# Antibody Fv substitutions against Gin, the inhibitor of sigma-G

Target, Gin from Bacillales: MVFCPFCEQGVVCKAKVKRLNKVIFICDECDTVWRTPEINDKVDCEPFDIYMEKYGIRGLWSELEDINRNW

Starting Fv, with heavy chain (HC) and light chain (LC) each numbered sequentially: VH: QVQLQQSGAELVRPGTSVKISCKASGYTFTYYDMGWVKQRPGHGLEWIGDIDPDNGYTNYNEKFKGKATLTADTSSSTAYMQLSSLTSEDSAVYFCATIDFSIDYWGQGTTLTVSS VL: DIQMTQSSSSFSVSLGDRTTITCKASEDIQDLLAWFQQKPGNAPRLLISGATFLRTGVPSRFSGSGSGKDYTLSITSLQTEDVATYYCQQSRSKPYTFGGGTKLEIK

A model of the two together, with the target as the first chain:
Amino acid sequence: MVFCPFCEQGVVCKAKVKRLNKVIFICDECDTVWRTPEINDKVDCEPFDIYMEKYGIRGLWSELEDINRNW
Amino acid sequence: QVQLQQSGAELVRPGTSVKISCKASGYTFTYYDMGWVKQRPGHGLEWIGDIDPDNGYTNYNEKFKGKATLTADTSSSTAYMQLSSLTSEDSAVYFCATIDFSIDYWGQGTTLTVSS
Amino acid sequence: DIQMTQSSSSFSVSLGDRTTITCKASEDIQDLLAWFQQKPGNAPRLLISGATFLRTGVPSRFSGSGSGKDYTLSITSLQTEDVATYYCQQSRSKPYTFGGGTKLEIK
Repeated sequence: MVFCPFCEQGVVCKAKVKRLNKVIFICDECDTVWRTPEINDKVDCEPFDIYMEKYGIRGLWSELEDINRNW
Repeated sequence: QVQLQQSGAELVRPGTSVKISCKASGYTFTYYDMGWVKQRPGHGLEWIGDIDPDNGYTNYNEKFKGKATLTADTSSSTAYMQLSSLTSEDSAVYFCATIDFSIDYWGQGTTLTVSS
Repeated sequence: DIQMTQSSSSFSVSLGDRTTITCKASEDIQDLLAWFQQKPGNAPRLLISGATFLRTGVPSRFSGSGSGKDYTLSITSLQTEDVATYYCQQSRSKPYTFGGGTKLEIK
């Protein structure tokens, strides 16, 4: 398990954005997204809704598949 | 070490096309988007668009739709930008750059001169 | 599109002085702001991302601050190698946009 360094409460999950066929890393408490498995505190990350908005997609967890906490 | 090596300077005639390459090394090519930025002398920086090499998804600045076409070849870790129907307004330095939410590592730039 | 404004196009500063460069966004960009340094003939270099996060290898005399629409790059104890043009850039929404640049010169 990787604990979220941003909020210090959630677990960072590996998941796939279905419509983009793109793997991301996302906190299950604060929805902070990283592009790679190197999870640093507030560097090179952004909120899930902002990430998804750039593709015209709402930041809903129903857009994710293959959610894995033990990656 | 992340490195982006761009193809060399181009001197071309109006109405032609050019394809600029950007070869990446020192990182996993499919981890980050590849962006392209235009800089004219005395003019600031303009984001042209980006491509996700993992899935081919592209985003274009509306200003450059129809002008620029972005592609990527994962087998050679190389991104390409084709500029079509060239005019003197297309004379600029063009950069490729990695995008990890923000623009990060930059290529050395490719100078394009469109001359009658 | 989000407009990024750097109100000063240039100024001269003495060596060793503190200086600030400001950047204003046309709407709230939620700290999704980067600062770049560019010297003539070179590509831009990322100094600060996320409004405040100093990138590896950038001297600690550089710092970023601000929130919402208003952001500041500060350079303490200006050095000769800091002569460059500085750009802000928002990554809140596409198209990504840059400020017009602020050229920093030594008196």

All structures and binding effects described here are computed predictions, and nothing has been measured.

## Candidate 1: HC N55->F + LC Y96->D

Computed binding falls far below that of the starting design. HC N55 in CDR-H2 hydrogen-bonds to the backbone of target L20, and LC Y96 in CDR-L3 to target K54. Phenylalanine cannot make the first bond, and aspartate has much less reach than tyrosine. The model finds no reliable pose, so the cause stays uncertain.

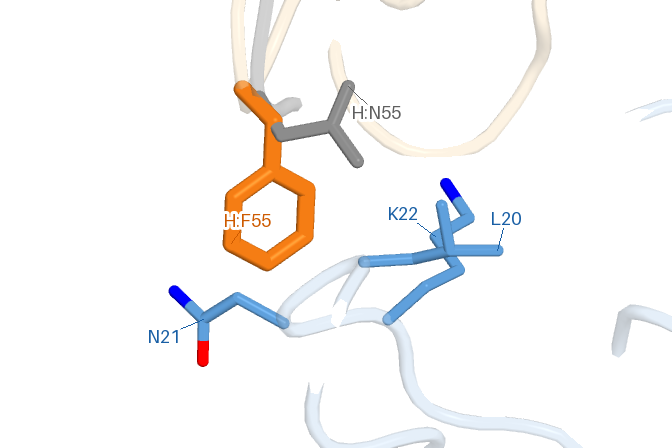
HC N55->F is overlaid on the earlier pose near target L20, N21 and K22, with the old side chain gray, the new one orange and target residues blue. Here and below, any dashes link polar atoms that lie close in one sampled model; the discussion ignores those that don't recur across predictions.

## Candidate 2: HC D52->I + HC D100->N

This pair is a predicted gain and becomes the current lead. In CDR-H2, HC I52 trades the aspartate's salt bridge with target K22 for nonpolar contact with target L20 and Y55. In CDR-H3, HC N100 stays against target D44 but no longer carries a like charge. Better hydrophobic fit, less repulsion or both could explain the gain.

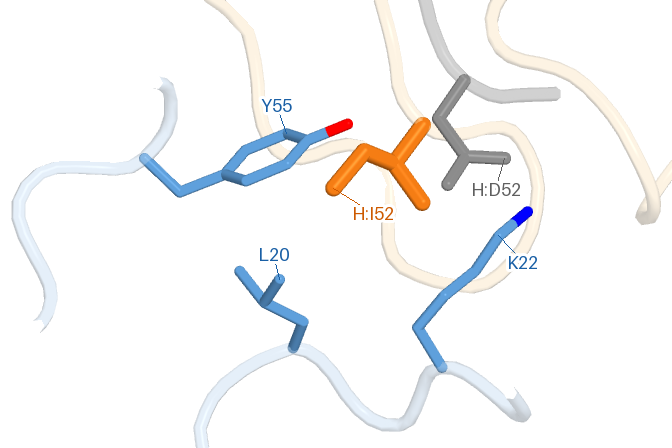
HC D52->I is shown with target L20, K22 and Y55.

## Candidate 3: HC I99->V + HC D104->Q + LC L32->Y

The candidate is more likely to bind, by the model, and takes over as the current lead. LC Y32 in CDR-L1 keeps the leucine's contact with target I50, and also lies against target E46 and hydrogen-bonds to it. A ring with a hydroxyl seems suited to this partly greasy, partly acidic patch.

In CDR-H3, HC V99 only grazes target R35, as isoleucine did, and HC Q104 removes a negative charge while brushing target D44. Either may share in the gain.

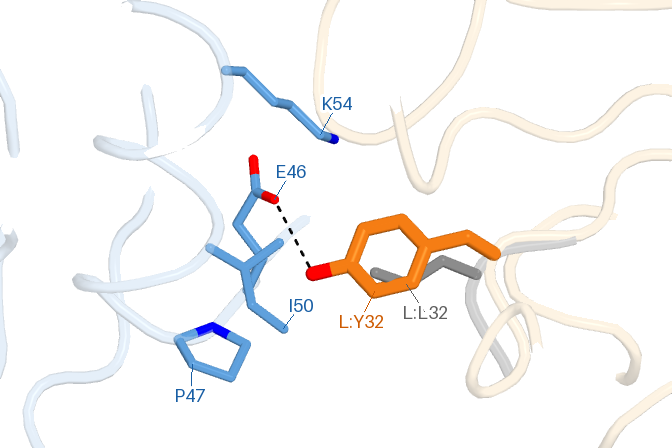
LC L32->Y is shown with target E46, P47, I50 and K54.

## Candidate 4: LC R92->K + LC Y96->S

These CDR-L3 substitutions bring a large predicted loss, with no dependable pose. In the current lead, LC R92 rests against target I50 and forms a salt bridge with target E53, while LC Y96 only skims target K54. Lysine keeps the charge but lacks arginine's flat guanidinium group, which may matter on this helix. Losing the tyrosine ring could also unsettle the loop.

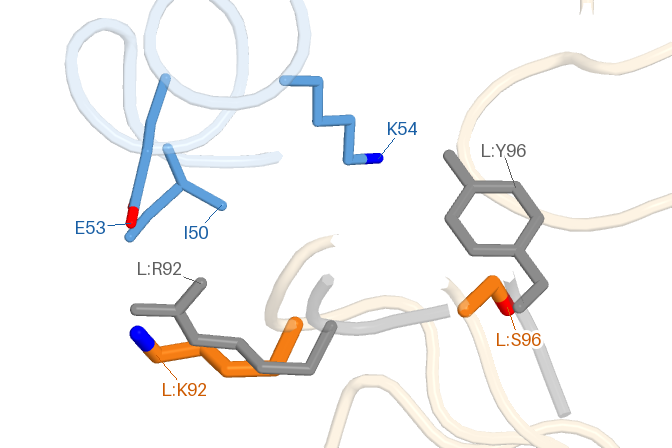
LC R92->K and LC Y96->S are shown with target I50, E53 and K54.

## Candidate 5: HC D54->E + LC R55->K + LC P95->T

Computed binding goes down sharply. HC D54 in CDR-H2 forms a salt bridge with target K22, but the longer glutamate makes only glancing contact with target N21 and K22. LC K55 in CDR-L2 preserves the salt bridge to target D44, and LC 95 has no stable contact either way, though proline may hold CDR-L3 in shape. Elsewhere, LC Y32 loses target E46, so the damage may be partly indirect.

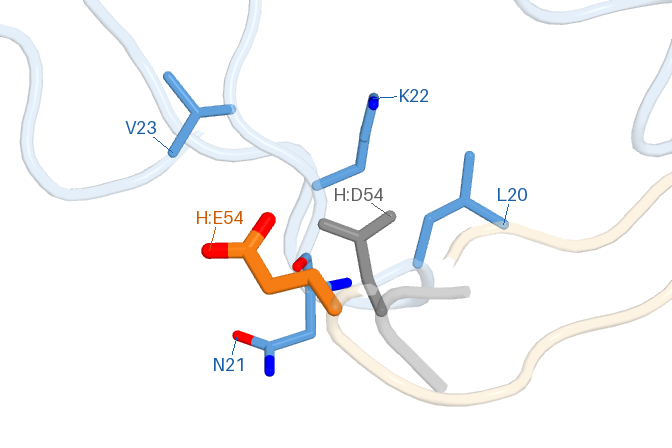
HC D54->E is shown with target L20, N21, K22 and V23.

## Candidate 6: LC Y32->F + LC S91->T + LC R92->K

By the model, this candidate is much less likely to bind. LC F32 sits against target E46, P47 and I50 but has no hydroxyl for the hydrogen bond. LC K92 gives up the salt bridge to target E53 and most of the contact with target I50. LC T91 retains the backbone hydrogen bond to target K54, leaving the other two substitutions as the likelier causes.

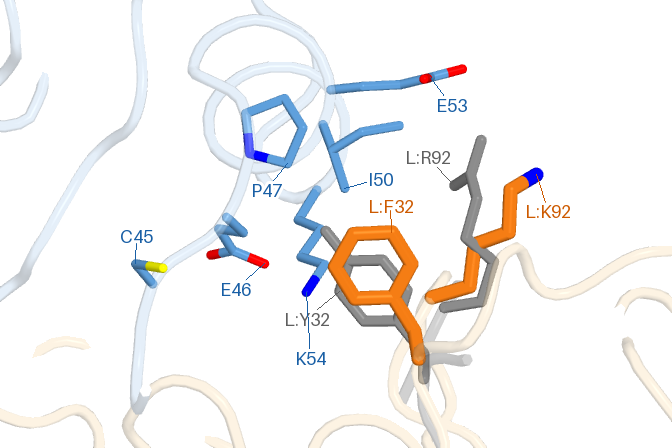
LC Y32->F and LC R92->K are shown with target C45, E46, P47, I50, E53 and K54.

## Candidate 7: HC D54->S + LC S91->T

Computed binding goes up, making this the current lead. HC S54 exchanges the salt bridge with target K22 for hydrogen bonds to the backbone of target L20 and N21. A small hydroxyl side chain plausibly fits closer to this backbone than either acid does. LC T91 keeps its backbone bond to target K54, and its share in the gain is unknown.

Elsewhere, HC Y31 reaches target F25 and HC V99 gains a backbone hydrogen bond to target R35, while HC T30 loses its bond to target K22.

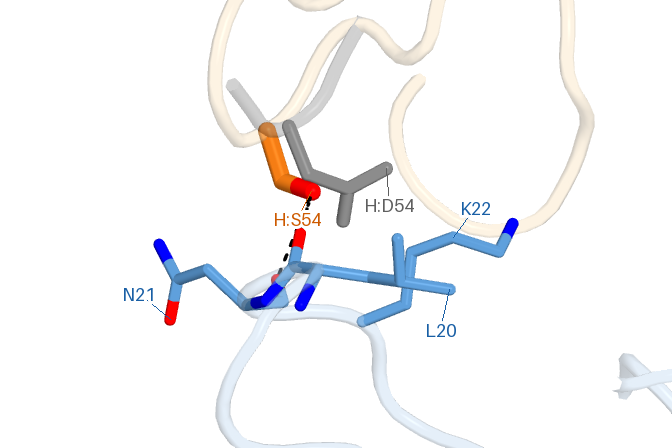
HC D54->S is shown with target L20, N21 and K22.

## Candidate 8: HC Y32->F + HC I52->F + HC F101->S

The predicted loss is large, and the model cannot place the Fv with confidence. In the current lead, HC Y32 in CDR-H1 contacts target T36, HC I52 fits among target L20, K22 and Y55, and HC F101 in CDR-H3 covers target D44, C45 and E46. Serine cannot supply that broad surface, and a ring at HC 52 may crowd its site, but the effects cannot be separated.

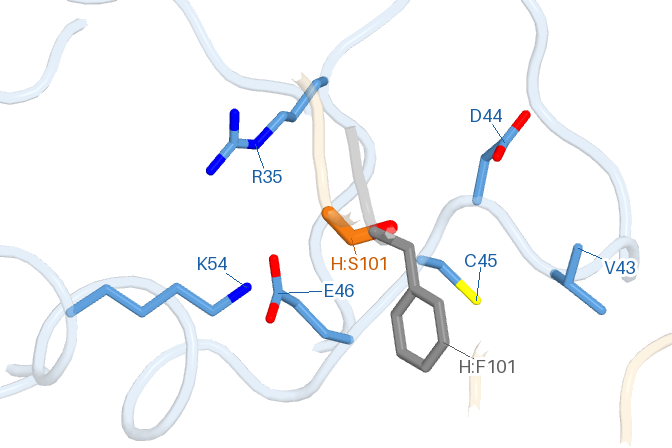
HC F101->S is shown with target R35, V43, D44, C45, E46 and K54.

## Candidate 9: HC F101->Y + LC Y32->T + LC S49->V

Computed binding drops steeply, and the Fv adopts a different pose. HC Y101 leaves the target's D44–E46 loop for target G56, and LC T32 moves from target E46 and I50 to target K54 and Y55. Framework residue LC 49, once lightly touching target D44, now meets target Y55. Altering both rings that hold the acidic loop may be what releases it.

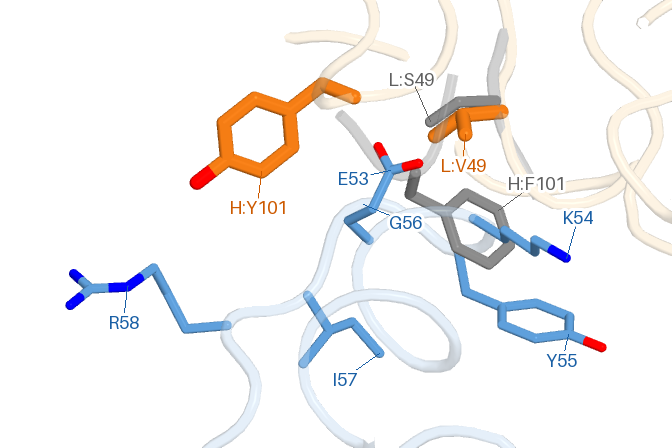
HC F101->Y and LC S49->V are shown near target E53 through R58, with the old binder overlaid on the new pose.

## Candidate 10: HC Y31->F + HC F101->W

This pair is less likely to bind, by the model. In CDR-H1, HC F31 keeps the tyrosine's contacts with target F25, T36 and P37, loses target V23 and adds a backbone hydrogen bond to target K22. HC W101 still meets target D44 and E46 but misses target C45. Both sites remain aromatic, so the loss may reflect a less exact fit.

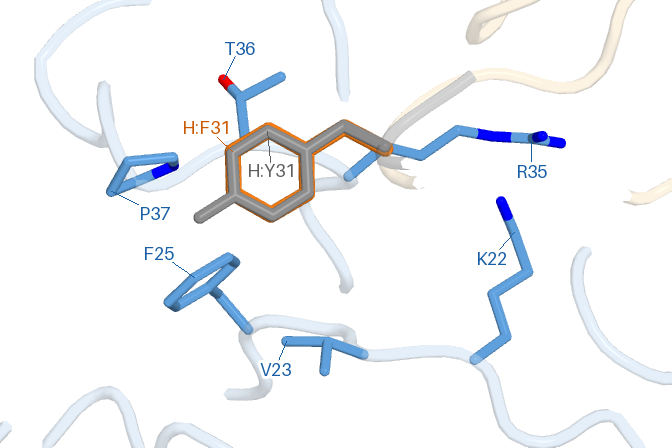
HC Y31->F is shown with target K22, V23, F25, R35, T36 and P37.

## Candidate 11: HC I52->D + HC V99->I + LC R55->K

The result is a large predicted loss. HC D52 recovers its salt bridge with target K22 but loses target L20 and Y55, while HC D33 loses its own bonds to target K22 and Y55. HC I99 lacks the backbone hydrogen bond to target R35, and LC K55 this time fails to hold target D44. As in candidate 2, nonpolar contact at HC 52 appears preferable to the ion pair, though that substitution is never tested alone.

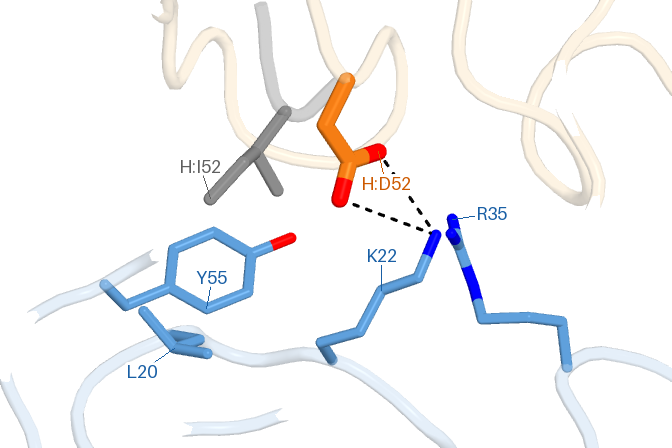
HC I52->D is shown with target L20, K22, R35 and Y55.

## Candidate 12: LC R92->A + LC K94->T

Computed binding falls a long way, and no convincing pose emerges. Alanine at LC 92 has neither the charge to pair with target E53 nor the length to lie along target I50. LC K94, also in CDR-L3, only brushes target K54 and Y55 in the current lead, so the missing arginine is the stronger suspect.

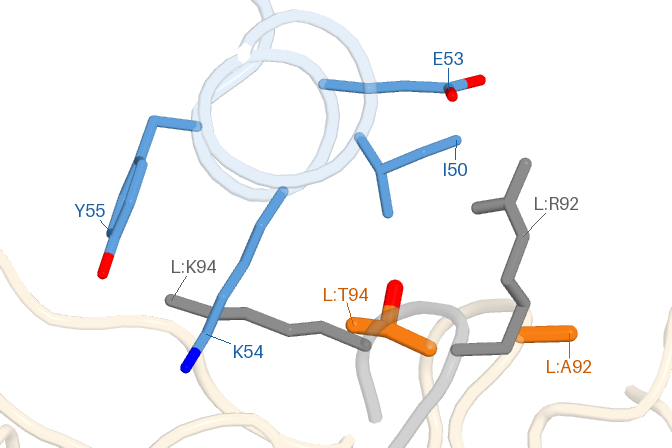
LC R92->A and LC K94->T are shown with target I50, E53, K54 and Y55.

## Candidate 13: HC T58->I + LC Y32->L

The model makes this candidate far less likely to bind. LC L32 loses target E46 and keeps only faint contact with target I50. HC 58 in CDR-H2 has no lasting target contact as either residue. That points to the tyrosine's ring and hydroxyl as the main loss, although an indirect HC effect remains possible.

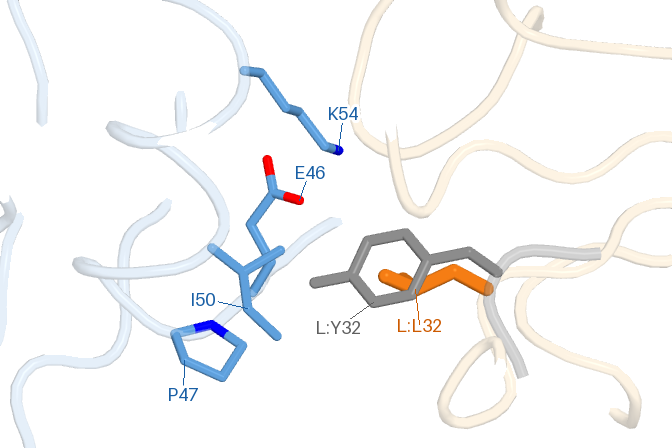
LC Y32->L is shown with target E46, P47, I50 and K54.

## Candidate 14: HC N55->Y + LC R55->H

Together these give a large predicted loss. HC Y55 lies against target L20 and N21 but forfeits the asparagine's hydrogen bond to the target L20 backbone. LC H55, shorter than arginine and mostly neutral, no longer engages target D44. Added ring contact apparently does not make up for the lost polar bonds.

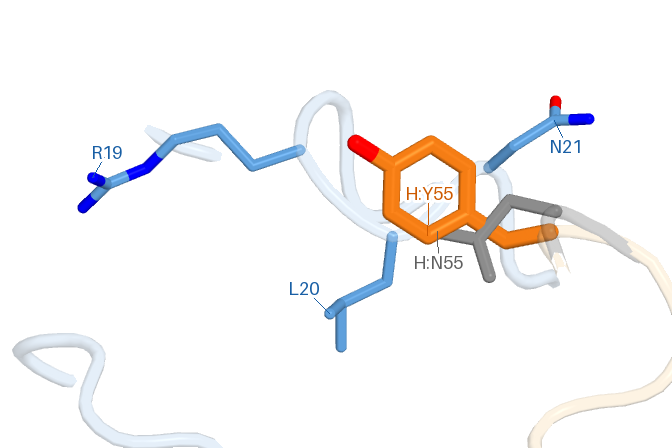
HC N55->Y is shown with target R19, L20 and N21.

## Candidate 15: HC Y31->W + LC Y32->K

Computed binding goes down markedly. HC W31 keeps target T36 and P37 but loses the strand residues, target V23 and F25, perhaps because the larger ring sits differently. LC K32 only skirts target C45, E46 and P47, forming no salt bridge and losing target I50. Opposite charge alone seems a poor replacement for the tyrosine's fit.

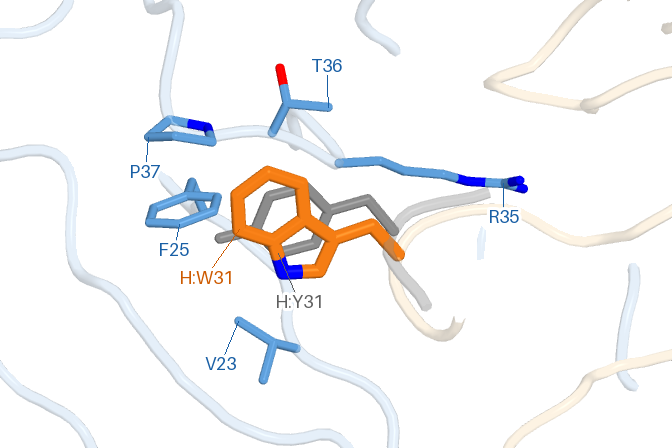
HC Y31->W is shown with target V23, F25, R35, T36 and P37.

## Candidate 16: HC Y31->F + LC R55->Y

This candidate is much less likely to bind, by the model. HC F31 retains the tyrosine's contacts with target V23, F25, T36 and P37. LC Y55 touches target V43 and replaces the salt bridge to target D44 with a hydrogen bond. The lost charge is a plausible cause, but HC F31 also appears in candidate 10, so its missing hydroxyl may matter too.

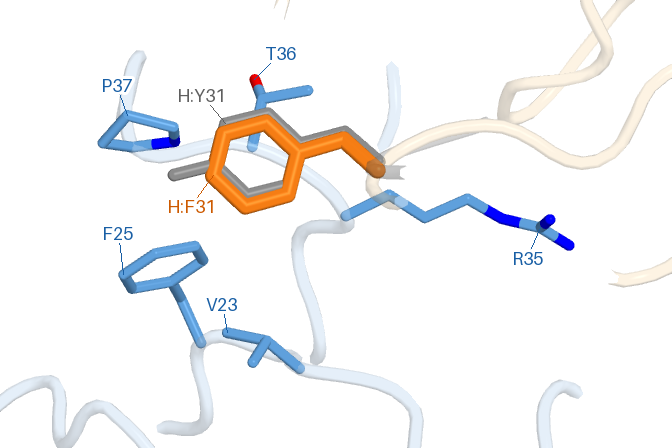
HC Y31->F is shown with target V23, F25, R35, T36 and P37.

## Candidate 17: HC N100->S + HC F101->E + LC F53->L

A large predicted loss comes with a shifted pose. HC E101 abandons the target's D44–E46 loop and only grazes target R35, as might be expected when an acid replaces a ring beside other acids. HC S100 keeps target R35 but loses target D44, and LC L53 in CDR-L2 loses a faint contact with target V43. The hydrogen bond from LC Y32 to target E46 also disappears.

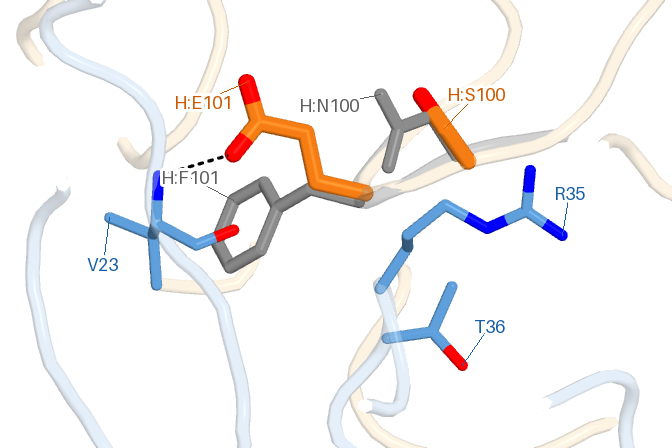
HC F101->E and HC N100->S are shown near target V23, R35 and T36, with the old binder overlaid on the new pose.

## Final design

Candidate 7 is the best overall, with a confidently modelled interface and computed binding far above the start. It carries HC D52->I + HC D54->S + HC I99->V + HC D100->N + HC D104->Q + LC L32->Y + LC S91->T.

Final sequences: VH: QVQLQQSGAELVRPGTSVKISCKASGYTFTYYDMGWVKQRPGHGLEWIGDIIPSNGYTNYNEKFKGKATLTADTSSSTAYMQLSSLTSEDSAVYFCATVNFSIQYWGQGTTLTVSS VL: DIQMTQSSSSFSVSLGDRTTITCKASEDIQDYLAWFQQKPGNAPRLLISGATFLRTGVPSRFSGSGSGKDYTLSITSLQTEDVATYYCQQTRSKPYTFGGGTKLEIK

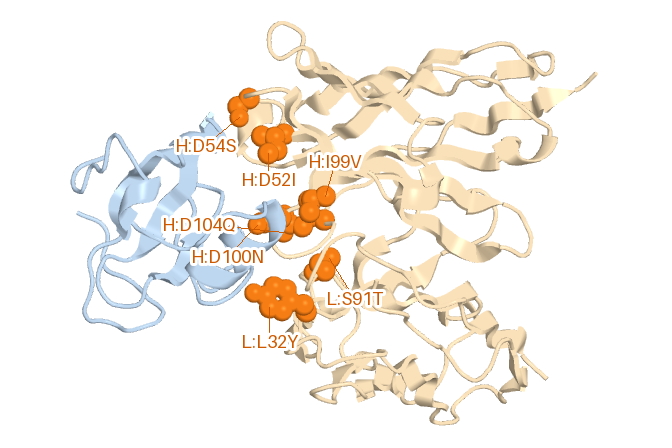
The whole final complex has the target in pale blue, the binder in pale orange and side chains that differ from the start as orange spheres.

## What the predictions favor against Gin

Every candidate combines substitutions, so these preferences are inferred. Around the target's acidic D44–E46 loop, the predictions favor phenylalanine at HC 101, neutral amides at HC 100 and HC 104, and arginine at LC 55 to pair with target D44. Tyrosine at LC 32 spans target E46 and I50, and arginine at LC 92 spans target I50 and E53.

Around target L20–K22, they favor isoleucine at HC 52 for nonpolar contact, with serine at HC 54 and asparagine at HC 55 for hydrogen bonds to the backbone. Tyrosine at HC 31 covers target V23, F25, T36 and P37. HC D33, never varied, pairs with target K22 and R35.

The predictions argue against acids facing the target's acidic loop, extra acids aimed at target K22, and rings in place of HC N55. Even conservative swaps at the key positions, such as arginine to lysine or tyrosine to phenylalanine, occur only in candidates with lower computed binding.